Side-chain replacements in a nanobody designed against a PemK/MazF toxin

The target was a type II toxin-antitoxin system PemK/MazF family toxin from Actinomycetes.

Target sequence: MPRYGEIWTVGHPADPEILPRVPHLVISGDLYNDAGLGAIVVEIDPNQLRAPELHQPIPGLGTAMLDRLAWYPQNWLREHVGELPDERHDEITRLVRNLIGNA

Starting nanobody, numbered sequentially along the chain: QVQLQESGGGLVQAGGSLRLSCAGSGRTDSILVMAWFRQAPGKEREFVSSIYLETGYTVYRDSVKGRFTIARDNAANAVYLQMNSLKPEDTAVYYCAAGTSDSDSLYWGQGTQVTVSS

Computed backbone of the complex, before any changes:
Amino acid sequence: MPRYGEIWTVGHPADPEILPRVPHLVISGDLYNDAGLGAIVVEIDPNQLRAPELHQPIPGLGTAMLDRLAWYPQNWLREHVGELPDERHDEITRLVRNLIGNA
Amino acid sequence: QVQLQESGGGLVQAGGSLRLSCAGSGRTDSILVMAWFRQAPGKEREFVSSIYLETGYTVYRDSVKGRFTIARDNAANAVYLQMNSLKPEDTAVYYCAAGTSDSDSLYWGQGTQVTVSS
């Protein structure tokens, strides 16, 4: 089960070339993740450094692009490659929430 | 249960262009990604391009990058592959594939022949 703050590569189970990807950061909450349907993630881009408020460095892996949200089935999260340090959870959560509009 | 139907294949001279289309039917709401593969006689099927439908994220095989474009066809719940600057080595049967939320396997179309003459 993926957890909030975990970093995984994404790929299709039958052919990884379909979605050969840089790592993604899980930003969905663990209650949702435990349902086993999917995960909400943001892309980690190894080369992007532009908009600081929306782009957060992940040492060793690249930059979490908090404005590039995606959903994938959990079995498309292929390799666990890292975790967001615990001390960063509150700030990342705040920044992601600020991107979600009022309803 | 997704069915895929390719169209647009044919004979074209080197340097020419073709547009392939892939139309989905059945449980199309389960489709997350669509892709193109190709297979020349006596060779293994190889990946060409894919698009993740929710985000529009695209992937290309290195040998077609800059020449081929995959995109959604808004009119028909479909995708297309625009193939420009075609070379004889692009000659193959081109297959559409779909990855869905409810299966680890790919759904495949029947294929469309592309032949590029020198």

All structures and binding outcomes here came from computer prediction, and none was measured at the bench.

The first candidate combined p.Tyr57His, p.Asp104Ile and p.Leu106Trp. Nanobody Tyr57, in CDR2, had no consistent target contact. In CDR3, Asp104 lay against the toxin's Pro13 and hydrogen-bonded to its Asn75, while Leu106 rested on its His12 and Ile18. Computed binding went down sharply, and the starting design remained the incumbent. The complex could not be modelled reliably. Isoleucine's side chain cannot hydrogen-bond and tryptophan needs far more room than leucine, but the blame could not be assigned to one replacement.

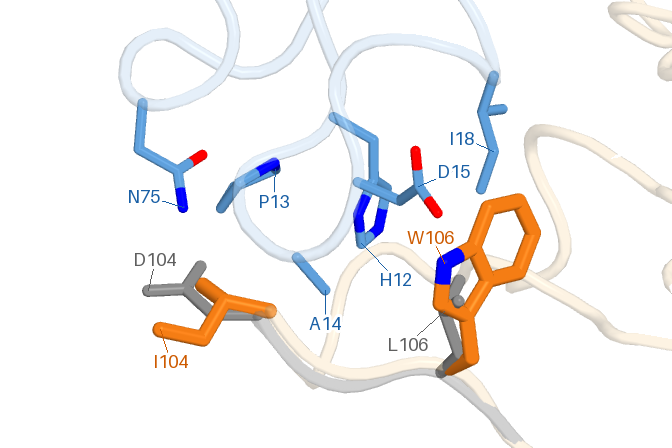
Replacements p.Leu106Trp and p.Asp104Ile laid onto the earlier pose near target His12, Pro13, Ile18 and Asn75, with old side chains gray, new ones orange and target residues blue. These views use one predicted model apiece and draw its polar contacts as dashes; the text counts only contacts that most of the models share.

Next came p.Tyr52Trp in CDR2. The tyrosine touched the toxin's Leu19, Tyr72 and Trp76 and hydrogen-bonded to the backbone of its Trp71. This candidate was predicted to bind much more weakly and was dropped. No dependable pose emerged, perhaps because the larger ring system did not fit the space.

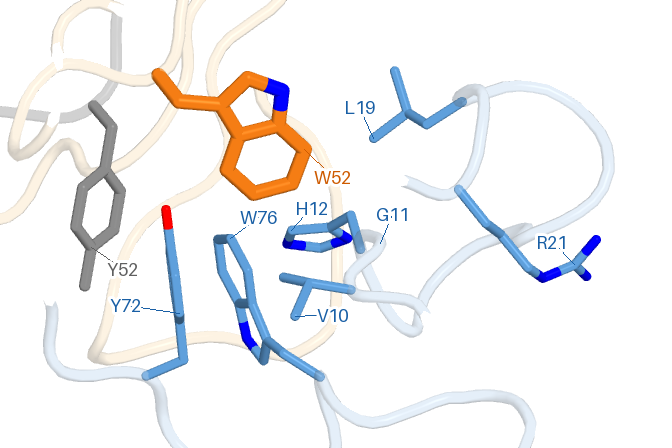
The p.Tyr52Trp replacement with target Leu19, Tyr72 and Trp76.

In CDR1, p.Leu32Thr changed a leucine that nestled against the toxin's Trp71, Pro73 and Trp76. It was expected to hurt badly, so the incumbent stayed. The nanobody's placement became uncertain. Threonine is shorter and partly polar, probably a poor match for those nonpolar rings.

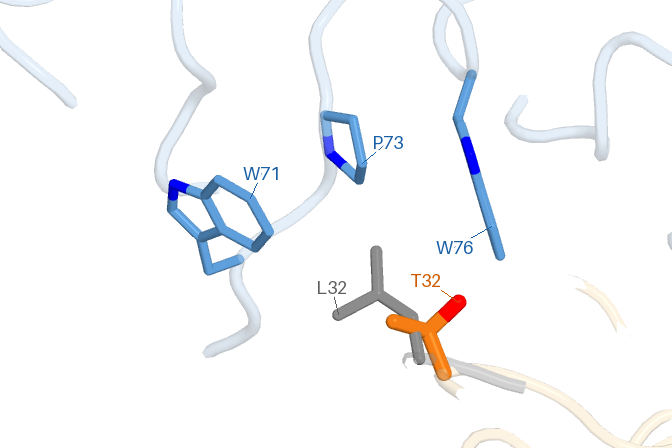
The p.Leu32Thr replacement with target Trp71, Pro73 and Trp76.

Another candidate carried p.Tyr52Leu, p.Ser101Gly and p.Asp104Trp. Nanobody Tyr52 had its contacts around the toxin's Trp71, Ser101 in CDR3 only grazed the toxin's Pro73, and Asp104 met its Pro13 and Asn75. Computed binding fell steeply, and the set was discarded. There was no trustworthy pose to inspect. Two hydrogen-bonding side chains had been replaced and the loop given a flexible glycine, any of which might have mattered.

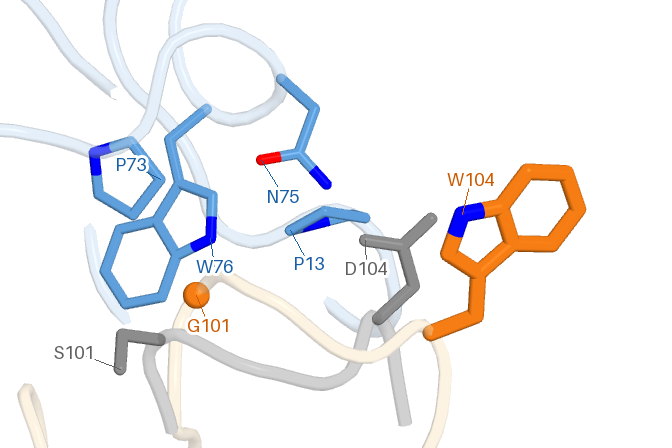
Replacements p.Asp104Trp and p.Ser101Gly laid onto the earlier pose near target Pro13, Pro73, Asn75 and Trp76.

With p.Leu32Met, the leucine facing the toxin's Trp71, Pro73 and Trp76 became a flexible, unbranched residue. The candidate was predicted to bind more weakly and was not kept. Its pose was unresolved. Since methionine is also hydrophobic, shape seemed to count here as well as greasiness.

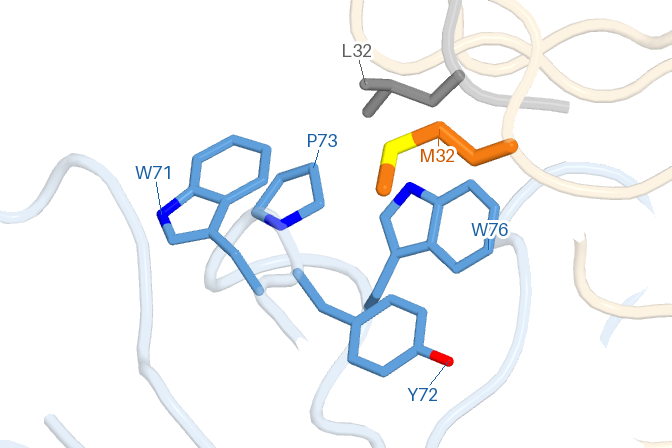
The p.Leu32Met replacement with target Trp71, Tyr72, Pro73 and Trp76.

Within CDR3, p.Gly99Ala, p.Asp104Asn and p.Leu106Phe were made together. Gly99 brushed the toxin's His12, Asp104 engaged its Pro13 and Asn75, and Leu106 sat on its His12 and Ile18. The combination was expected to hurt greatly and was set aside. No convincing complex formed in the model. Added bulk or lost charge could have disturbed the loop, but these effects were not separable.

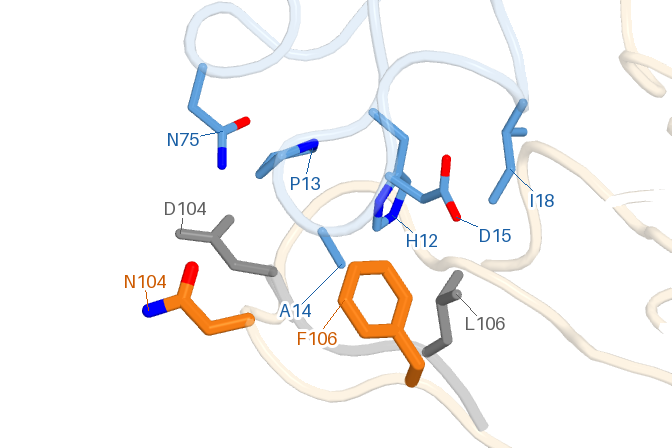
Replacements p.Leu106Phe and p.Asp104Asn laid onto the earlier pose near target His12, Pro13, Ile18 and Asn75.

Then p.Asp104Asn was tried alone, at the residue touching the toxin's Pro13 and hydrogen-bonded to its Asn75. Computed binding went far down, leaving the incumbent in place. The pose was again uncertain. Asparagine is similar in size and can still hydrogen-bond, so the contacts did not readily explain such a large drop in this background.

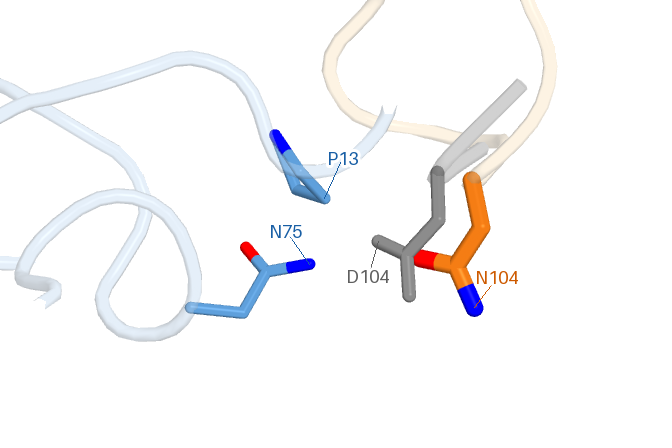
The p.Asp104Asn replacement laid onto the earlier pose near target Pro13 and Asn75.

In CDR2, p.Ser50Tyr replaced a serine that touched the toxin's Ile18 and hydrogen-bonded to its backbone. Much weaker binding was predicted, and the serine stayed. The candidate could not be placed with confidence. A small hydroxyl side chain can sit close to a backbone, where a tyrosine ring would probably collide.

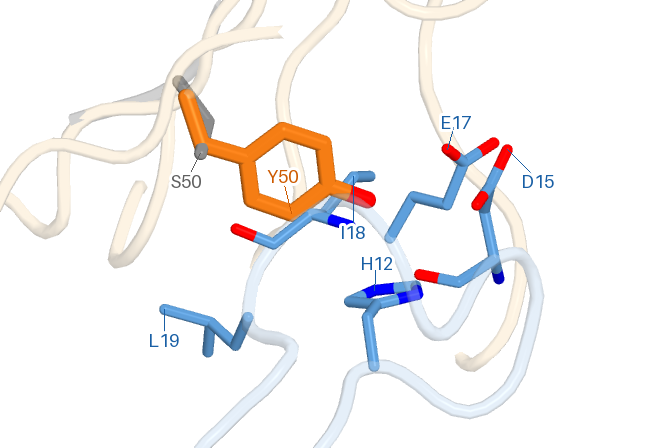
The p.Ser50Tyr replacement laid onto the earlier pose near target Glu17, Ile18 and Leu19.

The replacement p.Ser105Asp altered a CDR3 serine in only glancing contact with the toxin's His12. Computed binding went up, and this candidate became the incumbent. The aspartate touched His12 just as lightly, so contacts did not explain the gain. An effect on loop shape or local charge was possible.

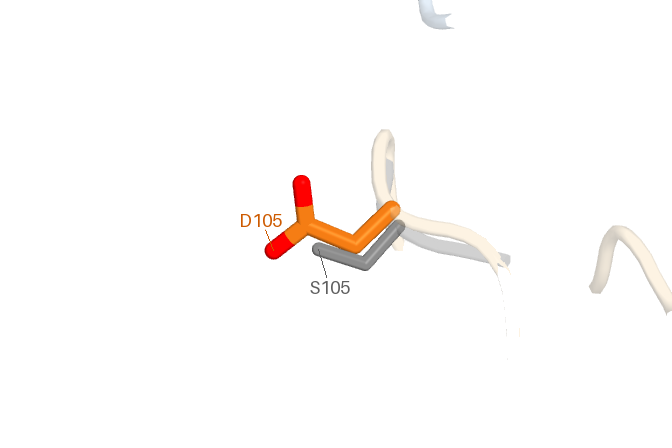
The p.Ser105Asp replacement, with no target residue close enough to be drawn.

On that background, p.Leu32Ile swapped the leucine against the toxin's Trp71, Pro73 and Trp76 for its isomer. It was predicted to bind far more weakly and was rejected. No reliable pose was found. Isoleucine branches nearer the backbone, which again suggested that this patch was particular about shape.

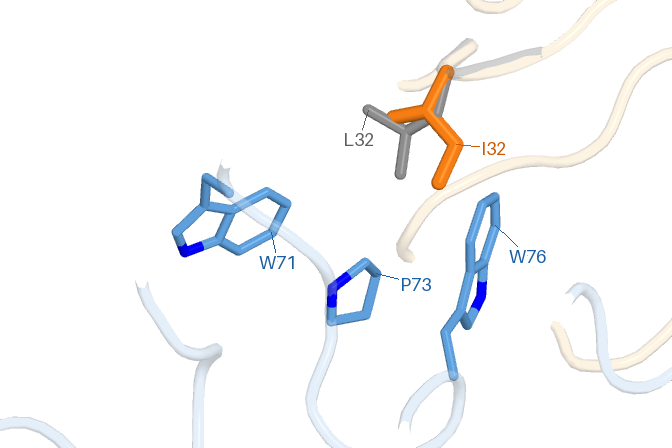
The p.Leu32Ile replacement laid onto the earlier pose near target Trp71, Pro73 and Trp76.

Next was p.Thr100Pro, at a CDR3 threonine that just reached the toxin's Trp76. This was expected to hurt severely and was not carried forward. The binding arrangement became unclear. With so little direct contact to lose, a change in the loop's conformation was a plausible cause.

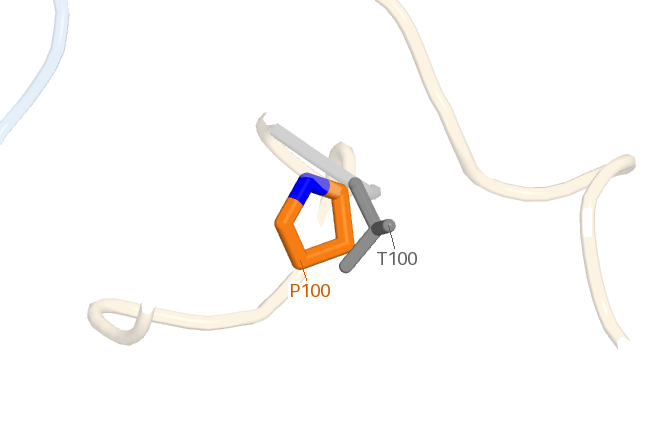
The p.Thr100Pro replacement laid onto the earlier pose, with no target residue close enough to be drawn.

With p.Leu32Pro, the leucine covering the toxin's Trp71, Pro73 and Trp76 became a compact ring. Computed binding dropped heavily, and leucine was retained. The model gave no settled pose. Proline lacks leucine's reach and restricts the backbone, and either could have spoiled the fit.

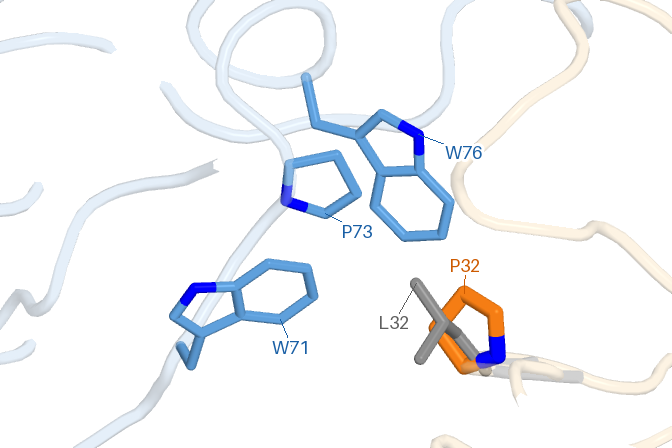
The p.Leu32Pro replacement laid onto the earlier pose near target Trp71, Pro73 and Trp76.

The replacement p.Tyr52Phe removed only the hydroxyl from a tyrosine that, in this incumbent, hydrogen-bonded to the toxin's Trp71 backbone and touched its Tyr72 and Trp76. The candidate was predicted to bind much more weakly and was dropped. Its pose was unreliable. In this setting, the aromatic ring apparently depended on its hydroxyl to anchor it.

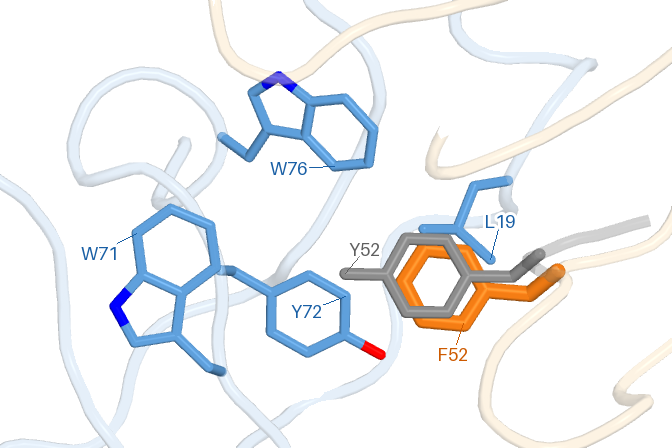
The p.Tyr52Phe replacement with target Leu19, Trp71, Tyr72 and Trp76.

Then came p.Tyr57Arg, at a CDR2 tyrosine that now leaned on the toxin's Leu19. It was expected to help, and the candidate took over as incumbent. The arginine lay along the toxin's Pro20 and formed a salt bridge with its Glu43. Nanobody Thr55 gained contact with target Ala70, and nanobody Val59 with target Leu19, while nanobody Val33 and Leu106 lost touch with target Ile18. The likely benefit was a long side chain that could cover the proline and bring a positive charge to the glutamate.

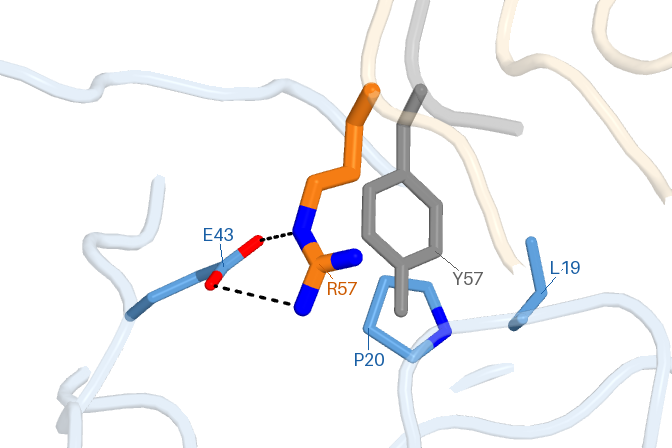
The p.Tyr57Arg replacement with target Leu19, Pro20 and Glu43.

The following candidate combined p.Ser30Thr in CDR1 with p.Tyr52Ile and p.Glu54Arg in CDR2. Ser30 and Glu54 had no lasting target contacts, whereas Tyr52 touched the toxin's Leu19 and Tyr72 and hydrogen-bonded to its Trp71 backbone. Tighter binding was predicted, and all three replacements entered the incumbent. Thr30 still made no regular contact, Ile52 rested on the toxin's Pro20, and Arg54 skimmed its Trp71. Nanobody Val33 picked up target Ile18 and Leu19, while Val59 lost the latter. The tyrosine's hydrogen bond was thus dispensable here, perhaps because Arg57 supplied another anchor, though no single replacement could be credited.

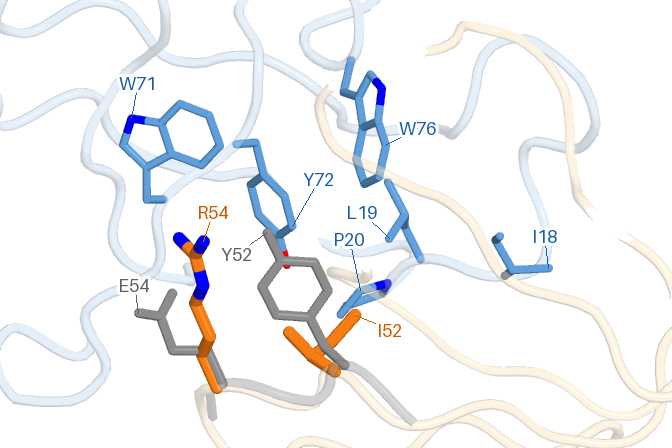
Replacements p.Tyr52Ile and p.Glu54Arg with target Leu19, Pro20, Trp71 and Tyr72.

On this incumbent, p.Asp104Asn was tried again, with the aspartate still against the toxin's Pro13 and hydrogen-bonded to its Asn75. Computed binding was essentially unchanged, so the aspartate stayed. Asparagine preserved both interactions. The negative charge therefore seemed unnecessary here, and the intervening replacements may have made the interface more tolerant than it was at the start.

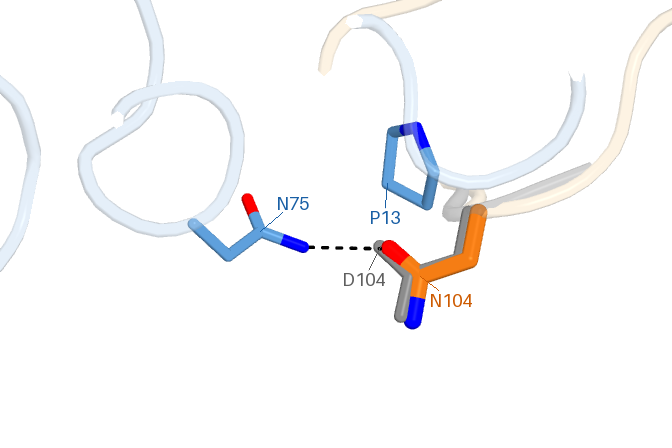
The p.Asp104Asn replacement with target Pro13 and Asn75.

With p.Thr100Tyr, a large aromatic residue took the place of the threonine at the fringe of the toxin's Trp76. The candidate was predicted to bind far more weakly and was discarded. Tyrosine made no closer contact with Trp76. Nanobody Ser101 gained contact with target Trp71, and nanobody Val33 lost target Leu19. Those shifts hardly accounted for the drop, although, as with proline, the loop may have been disturbed.

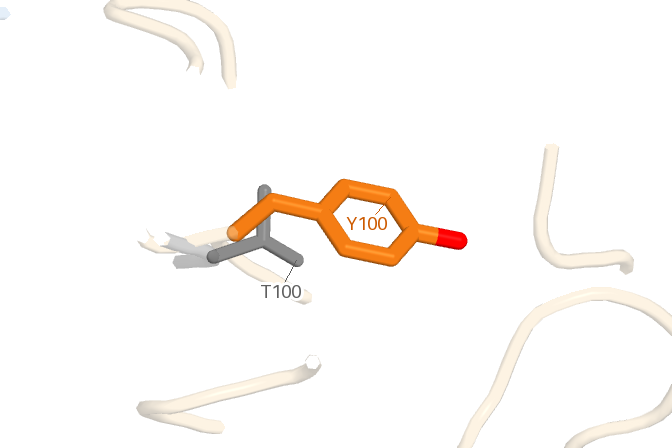
The p.Thr100Tyr replacement, with no target residue close enough to be drawn.

The replacement p.Asp104Leu put a nonpolar side chain where aspartate met the toxin's Pro13 and hydrogen-bonded to its Asn75. Computed binding went down a long way, and the incumbent held. No credible pose was obtained. Unlike asparagine, leucine could not maintain the side-chain hydrogen bond, which was the likely problem.

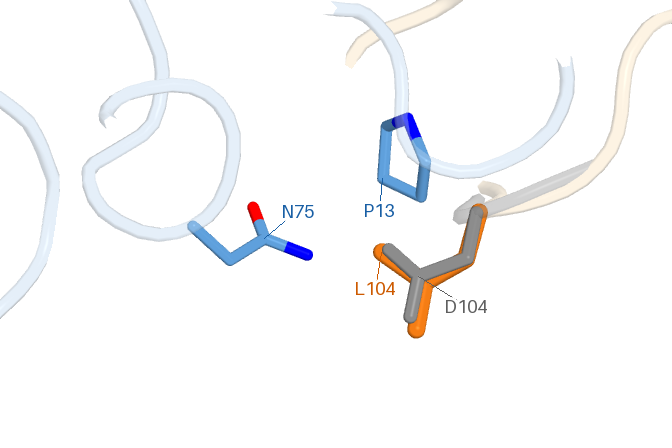
The p.Asp104Leu replacement laid onto the earlier pose near target Pro13 and Asn75.

The best design overall carried p.Ser30Thr, p.Tyr52Ile, p.Glu54Arg, p.Tyr57Arg and p.Ser105Asp. It was predicted to bind far more tightly than the starting nanobody, and its interface was modelled with confidence.

Final nanobody: QVQLQESGGGLVQAGGSLRLSCAGSGRTDTILVMAWFRQAPGKEREFVSSIILRTGRTVYRDSVKGRFTIARDNAANAVYLQMNSLKPEDTAVYYCAAGTSDSDDLYWGQGTQVTVSS

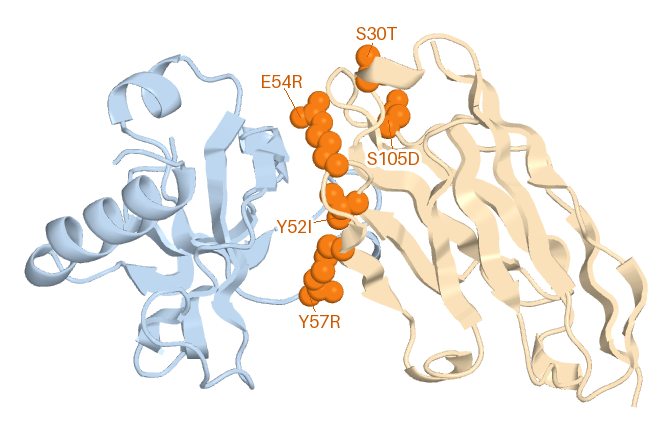
The whole final complex, with the target pale blue, the nanobody pale orange and side chains that differ from the start as orange spheres.

The predictions favored a largely hydrophobic interface with well-placed polar anchors. The toxin's Trp71, Pro73 and Trp76 preferred leucine at nanobody position 32 over every alternative tried. Its Ile18 was surrounded by nanobody Val33, Ala35, Phe37 and Phe47, with a small Ser50 bonding to its backbone, while nanobody Leu106 covered target His12 and Ala14. Of these, only positions 50 and 106 were varied, the latter never alone.

Around the toxin's Pro20, the favored arrangement was nanobody Ile52, Val59 and Arg57, with the arginine reaching target Glu43. The toxin's Asn75 called for a compact hydrogen-bonding partner at nanobody position 104, either aspartate or, in the improved background, asparagine. Aspartate at nanobody position 105 was also favored, for unclear reasons. The predictions argued against reshaping Leu32, placing a bulky ring at 50, using tryptophan or phenylalanine at 52, putting proline or tyrosine at 100, and making 104 hydrophobic.